# Substitutions in a minibinder for a MoaD/ThiS family protein

The target, from Thermoprotei: MARVRVRFYGRLVDIVGEREMELDGVEKLSDVYEKLKEKLGKKARLIFEETGEPRTGIIVVINGEAASFRGGKEAKLSHGDSITLDSIDVIQVEGGG

The 92-residue starting binder: HRRREFLRRFRRIKREAENIVADLLREKGFDPDSVEYKGFKSDEEAVLLGFEVLDKNGNKRYFFHRVPVDTSVEELRPKLEKIVERIVKVLQ

Backbone model:
Amino acid sequence: MARVRVRFYGRLVDIVGEREMELDGVEKLSDVYEKLKEKLGKKARLIFEETGEPRTGIIVVINGEAASFRGGKEAKLSHGDSITLDSIDVIQVEGGG
Amino acid sequence: HRRREFLRRFRRIKREAENIVADLLREKGFDPDSVEYKGFKSDEEAVLLGFEVLDKNGNKRYFFHRVPVDTSVEELRPKLEKIVERIVKVLQ
Repeated sequence: MARVRVRFYGRLVDIVGEREMELDGVEKLSDVYEKLKEKLGKKARLIFEETGEPRTGIIVVINGEAASFRGGKEAKLSHGDSITLDSIDVIQVEGGG
Repeated sequence: HRRREFLRRFRRIKREAENIVADLLREKGFDPDSVEYKGFKSDEEAVLLGFEVLDKNGNKRYFFHRVPVDTSVEELRPKLEKIVERIVKVLQ
């Protein structure tokens, strides 16, 4: 069981109502998602799909590394891990513009 | 007007980040072309700097770091040092 810090950026701050929180008793990323869903109640659909995965355009990062390439929702968490949820806008920057 | 200035600053910070990461990789004995840079606009006036890396097993790993678009080189380097330390661990 681990204690982790979760940070929110962009529109996610307004949805969650906090910039940062600490969560105890987690072992993997899906545990964090479940605790967030409990906190958010009806607002959970603004962050999560019906499948339980984050909506398109939300990047989830564990200690600076994208979660989807580190086990996704099954990614294991250690005490002191930092988790970030961020919203991105697509920028047309290919070719430099 | 403000969107055009954001894009100019975005391009500047992206190139500076690429240069810093390349320098740091060289200092640690790695080929700078081992990392592919990616960058995204966040919702606000910030950039999500992204680095795509192939680990020793050939699997893609992505590292991200969020910075305000007007972050100076002096502020950026120490943050990128931490990211590069993580990157080299997957390259080894």

The site on the target combines hydrophobic strand residues (Ile59, Val61, Ile88), a loop from Asn63 to Ala66, nearby Phe69, and charged side chains including Arg11, Glu65, Asp86 and Asp89. The binder meets it mainly with three strands. All structures here are predicted, and every outcome is computed from them rather than measured. Substitutions are always in the binder.

## Phe63Val

Phe63, in the third strand, rests against target Glu65. Valine is predicted to weaken binding, and no reliable bound arrangement emerges. Its short side chain may cover too little of the glutamate.

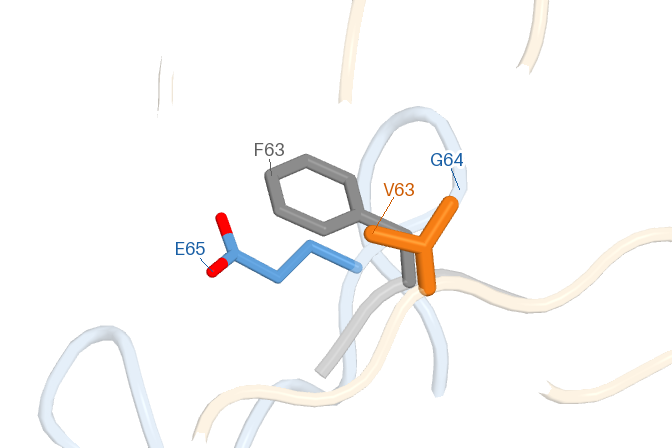
Phe63Val near target Gly64 and Glu65, with the old side chain gray, the new one orange and target residues blue. Throughout, dashed lines are the polar contacts of just the one model drawn; a bond that most other predictions lack is treated as absent in the text.

## Leu7Phe, Ser42Gln, Asp43Thr and Phe64Met

Leu7 grazes target Ile91 and Val93, Ser42 hydrogen-bonds to target Asp86, and Asp43 forms a salt bridge with target Arg11. Phe64 covers target Ile59, Val61 and Ala66. Together the substitutions are predicted to be harmless but bring no gain, so the starting design stays.

The binder shifts, losing both polar links and the backbone bond from Lys41 to target Asp89. Met64 still covers target Ile59 and Val61, and new packing on target Glu65 and Ala66 may offset the losses.

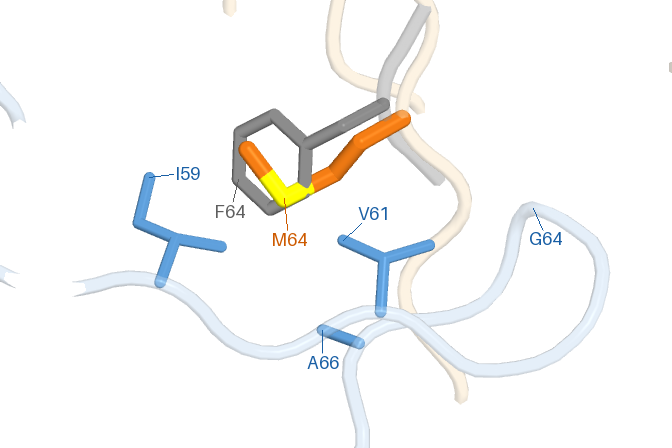
Phe64Met beside target Ile59, Val61, Gly64 and Ala66.

## Lys38Gly

Lys38, in the first strand, has no lasting target contact. With glycine, computed binding goes up, making this the best design so far. Gly38 makes no steady contact either, but binder Lys60 now leans on target Phe69, suggesting an indirect effect.

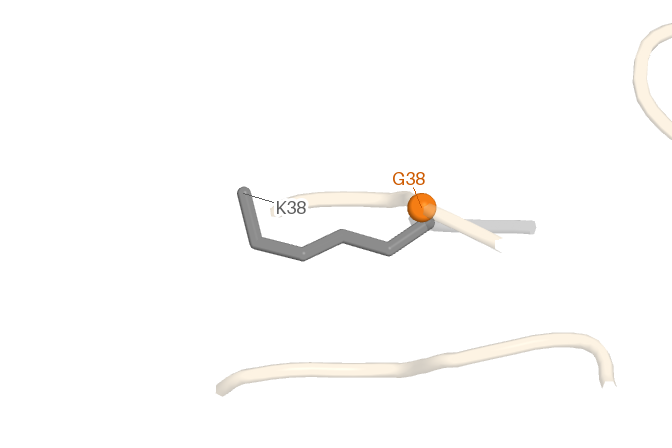
Lys38Gly, with no target residue close enough to draw.

## Lys41Thr and Tyr62Lys

Lys41 lies against target Asp89, and Tyr62 against target Phe69; they form backbone hydrogen bonds with target Asp89 and Ala66, respectively. This variant is predicted to bind more weakly and is dropped. The binder moves, and although Lys62 keeps the tyrosine's contacts, Thr41 only brushes target Val90. Losing the link to Asp89 may contribute, as may losing the aromatic ring.

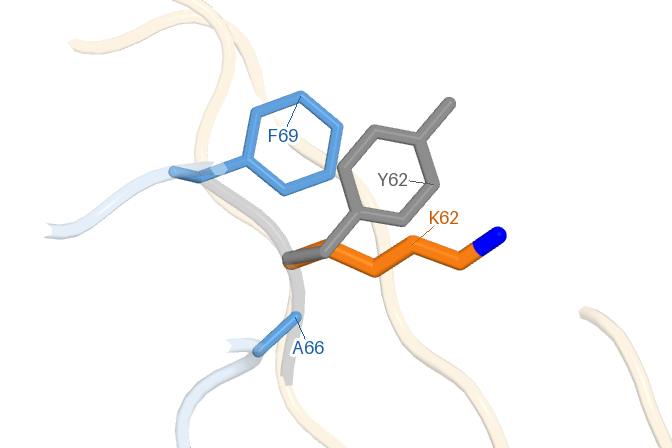
Tyr62Lys with target Ala66 and Phe69.

## Gly39Ala

Gly39, in the first strand, just reaches target Gln92. Alanine is predicted to be helpful and joins Gly38 in the best design so far. It only grazes target Val93, so the gain may come from stiffening a strand with consecutive glycines.

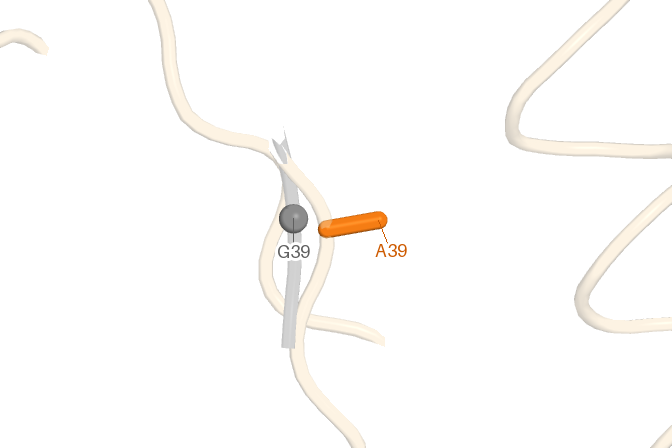
Gly39Ala, with no target residue within drawing range.

## Phe40Leu and Phe64Tyr

Phe40 sits against target Ile88 and Val93, while Phe64 covers target Ile59, Val61 and Ala66. Computed binding goes down sharply, and the pair is discarded. The complex is too uncertain to show how the smaller leucine or the added hydroxyl contributes.

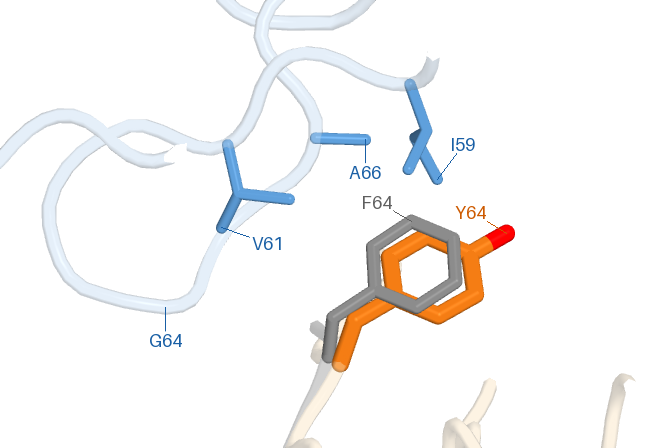
Phe64Tyr with target Ile59, Val61, Gly64 and Ala66.

## Phe40Leu

Here only the ring contacting target Ile88 and Val93 is replaced. The substitution is predicted to be very harmful and is rejected. Leu40 reaches the same residues, and binder Asp43 gains a backbone bond to target Ser87, so the contacts do not explain the loss. Leucine may fill the space less well in this background.

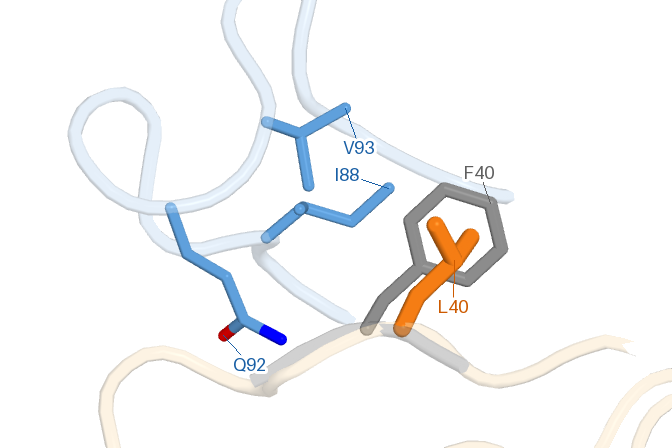
Phe40Leu near target Ile88, Gln92 and Val93.

## His1Asn and Phe40Leu

His1 has no steady target partner, whereas Phe40 contacts target Ile88 and Val93. The pair is predicted to weaken binding and is not kept. Asn1 remains unengaged, and Leu40 retains only Ile88. New hydrogen bonds from binder Ser42 and Asp43 to target Ser87 apparently fail to compensate.

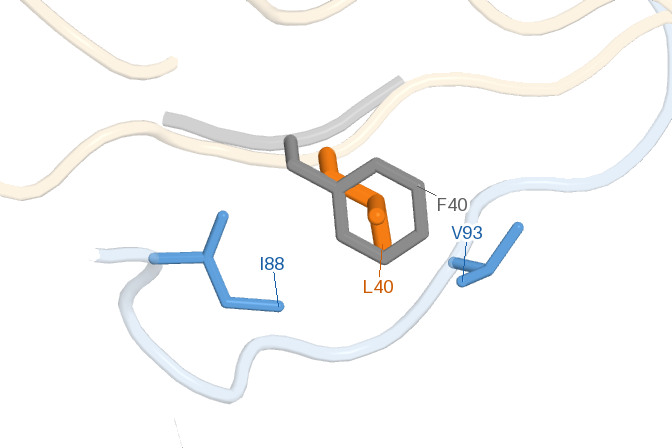
Phe40Leu beside target Ile88 and Val93.

## Ser42Leu and Lys60Leu

Ser42 hydrogen-bonds to target Asp86, and Lys60 lies on target Phe69. With both leucines, the binder is predicted to bind far more weakly, so neither is retained. No dependable complex is found. Leucine's side chain cannot hydrogen-bond to an aspartate, but either substitution could be responsible.

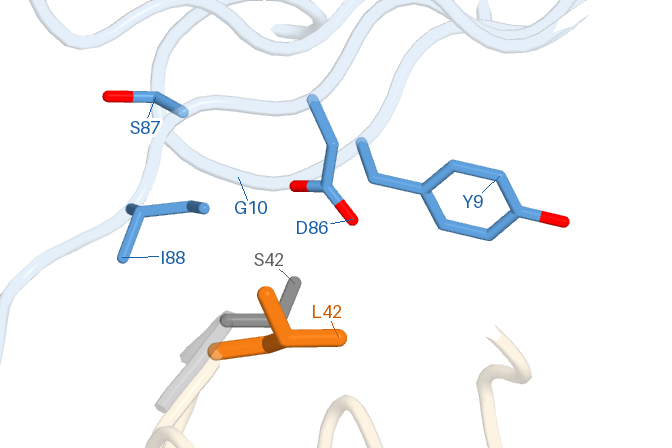
Ser42Leu among target Tyr9, Gly10, Asp86, Ser87 and Ile88.

## Phe6Val

Phe6, in the first helix, touched target Ile91 initially but has no steady contact in the best design so far. Valine is predicted to be very harmful, and phenylalanine stays. The binder's placement becomes uncertain, perhaps because a small, β-branched residue supports the helix and its packing poorly.

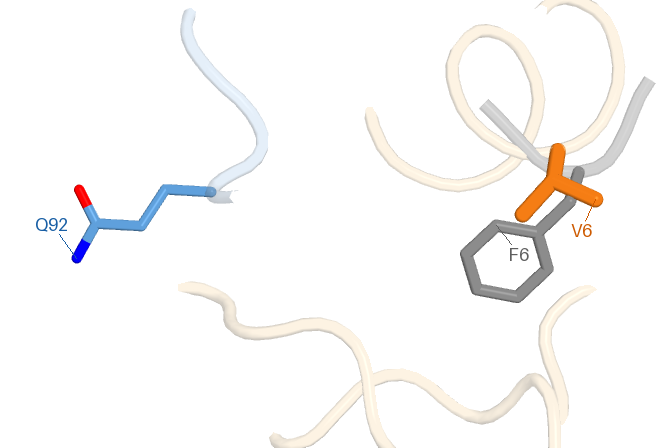
Phe6Val near target Gln92.

## Ser42Asp, Arg61Glu, Phe63Met and Phe64Met

Ser42 bonds to target Asp86, Arg61 and Phe63 both engage target Glu65, and Phe64 covers the patch around target Val61. Computed binding falls steeply, and the set is dropped. No trustworthy arrangement remains. Charge repulsion is a plausible cause, since Asp42 and Glu61 put acids where the binder faced acids.

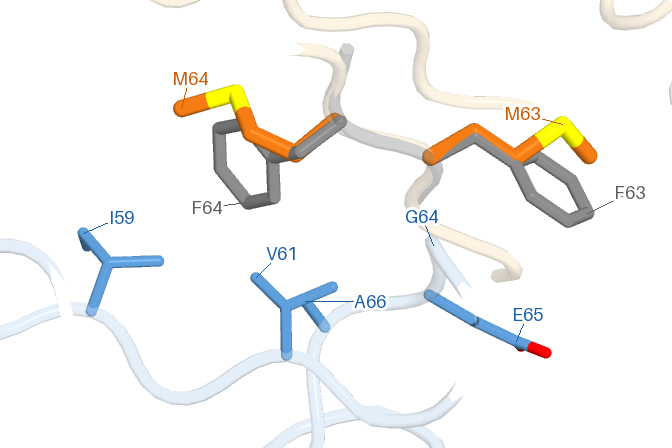
Phe63Met and Phe64Met laid onto the earlier design's pose, with target Ile59, Val61, Gly64, Glu65 and Ala66.

## Phe10His, Lys60Phe, Arg66Trp and Arg86Ile

Phe10 skims target Gln92, and Lys60 contacts target Phe69. Arg66 lies on target Tyr9 and pairs with target Asp86, while Arg86 bonds to the backbone of target Asn63. The combination is predicted to weaken binding greatly and is set aside. The model cannot place this variant convincingly; losing the arginines' polar links may matter, though no substitution is isolated.

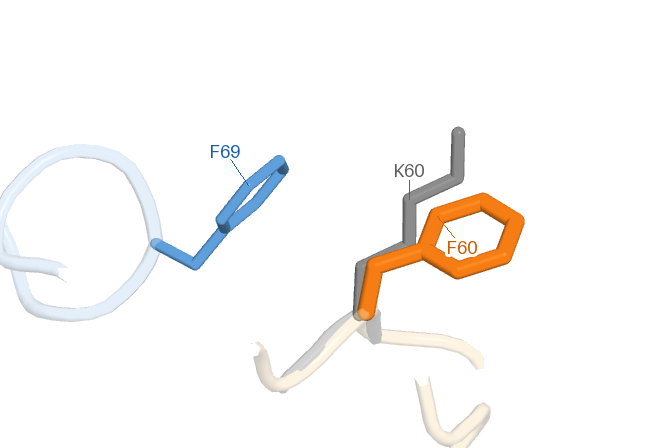
Lys60Phe laid onto the earlier design's pose, beside target Phe69.

## Asp31Glu and Glu44Asp

Neither loop residue holds a steady target contact. This variant is predicted to bind more tightly and becomes the best design so far. Glu31 stays unengaged, but Asp44 settles against target Gly10, and binder Ser42 and Asp43 gain hydrogen bonds to target Ser87. The shorter acid may let this loop fit more closely, although Glu31 could also contribute.

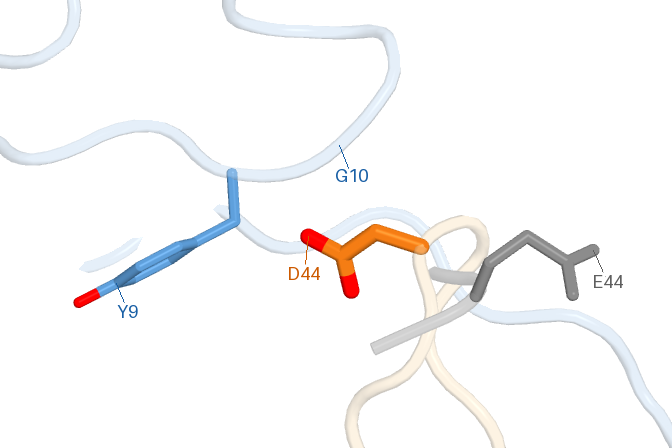
Glu44Asp next to target Tyr9 and Gly10.

## Phe40Leu, Glu45Gly, Phe64Tyr and Val90Ala

Phe40 now contacts only target Ile88, and Phe64 covers target Ile59, Val61 and Ala66. Glu45 and Val90 lack steady partners on the target. Together the substitutions are predicted to strengthen binding, and all enter the best design so far.

Leu40 spans target Ile59, Ile88 and Val93, while Tyr64 preserves the phenylalanine's contacts. This same pair fared badly earlier, so its value appears to depend on context. Gly45, Ala90 or the previous loop substitutions may let it seat differently.

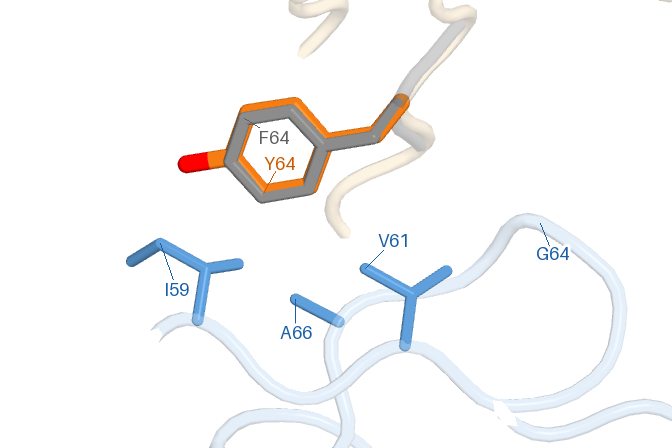
Phe64Tyr against target Ile59, Val61, Gly64 and Ala66.

## Glu36Asn

Glu36, in the first strand, has no persistent target contact. Asparagine is predicted to be harmless, with no clear benefit, and is not adopted. It too stays unengaged, which probably explains the tolerance.

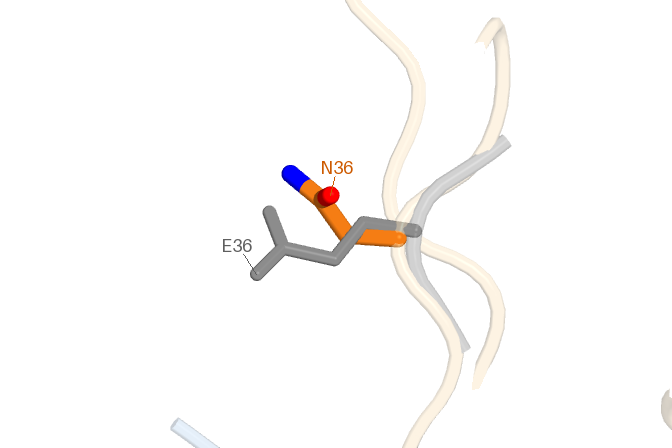
Glu36Asn, with no target residue near enough to show.

## Ala39Trp and Arg61Lys

Ala39 brushes target Val93, while Arg61 both packs against target Glu65 and forms a salt bridge with it. Computed binding goes down, and the variant is rejected. Trp39 finds no stable partner, and Lys61 keeps the bridge but loses the packing. Arginine's broader end may fit better, or the tryptophan may be disruptive.

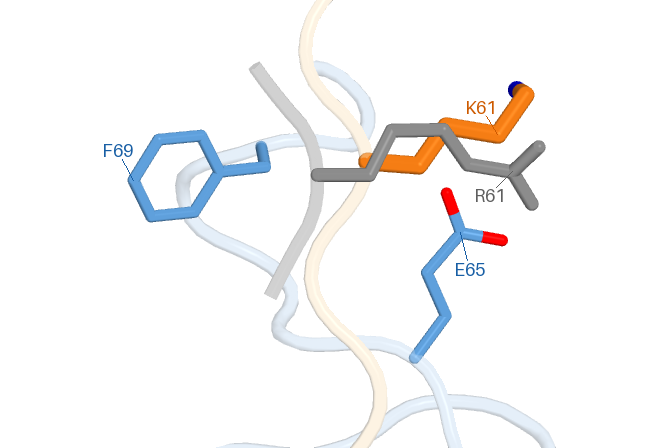
Arg61Lys with target Glu65 and Phe69.

## What this target wants from a binder

The best design overall carries Asp31Glu, Lys38Gly, Gly39Ala, Phe40Leu, Glu44Asp, Glu45Gly, Phe64Tyr and Val90Ala. It is predicted to bind far more tightly than the start, with a confidently modelled interface.

Its sequence: HRRREFLRRFRRIKREAENIVADLLREKGFEPDSVEYGALKSDDGAVLLGFEVLDKNGNKRYFYHRVPVDTSVEELRPKLEKIVERIVKALQ

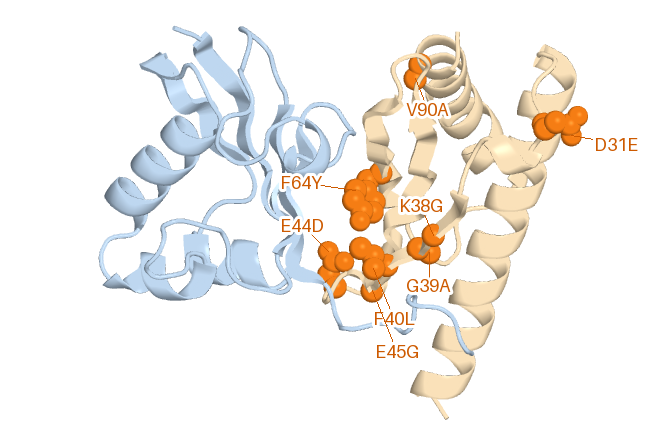
The final complex, with the target pale blue, the binder pale orange and side chains that differ from the start as orange spheres.

The predictions favor strands anchored by backbone hydrogen bonds, from binder positions 41, 43, 62 and 64 to target Asp89, Ser87, Ala66 and Gly64, respectively. Largely hydrophobic side chains at binder positions 40 and 64 cover target Ile59, Val61 and Ile88, with leucine at 40 favored only alongside other substitutions. Binder Tyr62 and Lys60 flank target Phe69, and binder Phe63 shields target Glu65.

Around this core, they favor complementary charges: binder Lys41, Arg61 and Arg66 meet target Asp89, Glu65 and Asp86, and binder Asp43 meets target Arg11. Short polar residues at binder positions 42 and 44 fit beside target Ser87 and Gly10, while binder Arg86 reaches the backbone of target Asn63.

The predictions argue against shrinking binder Phe6 or Phe63 to valine and, less certainly, against placing acids opposite the target's acids or stripping out the binder's interface arginines.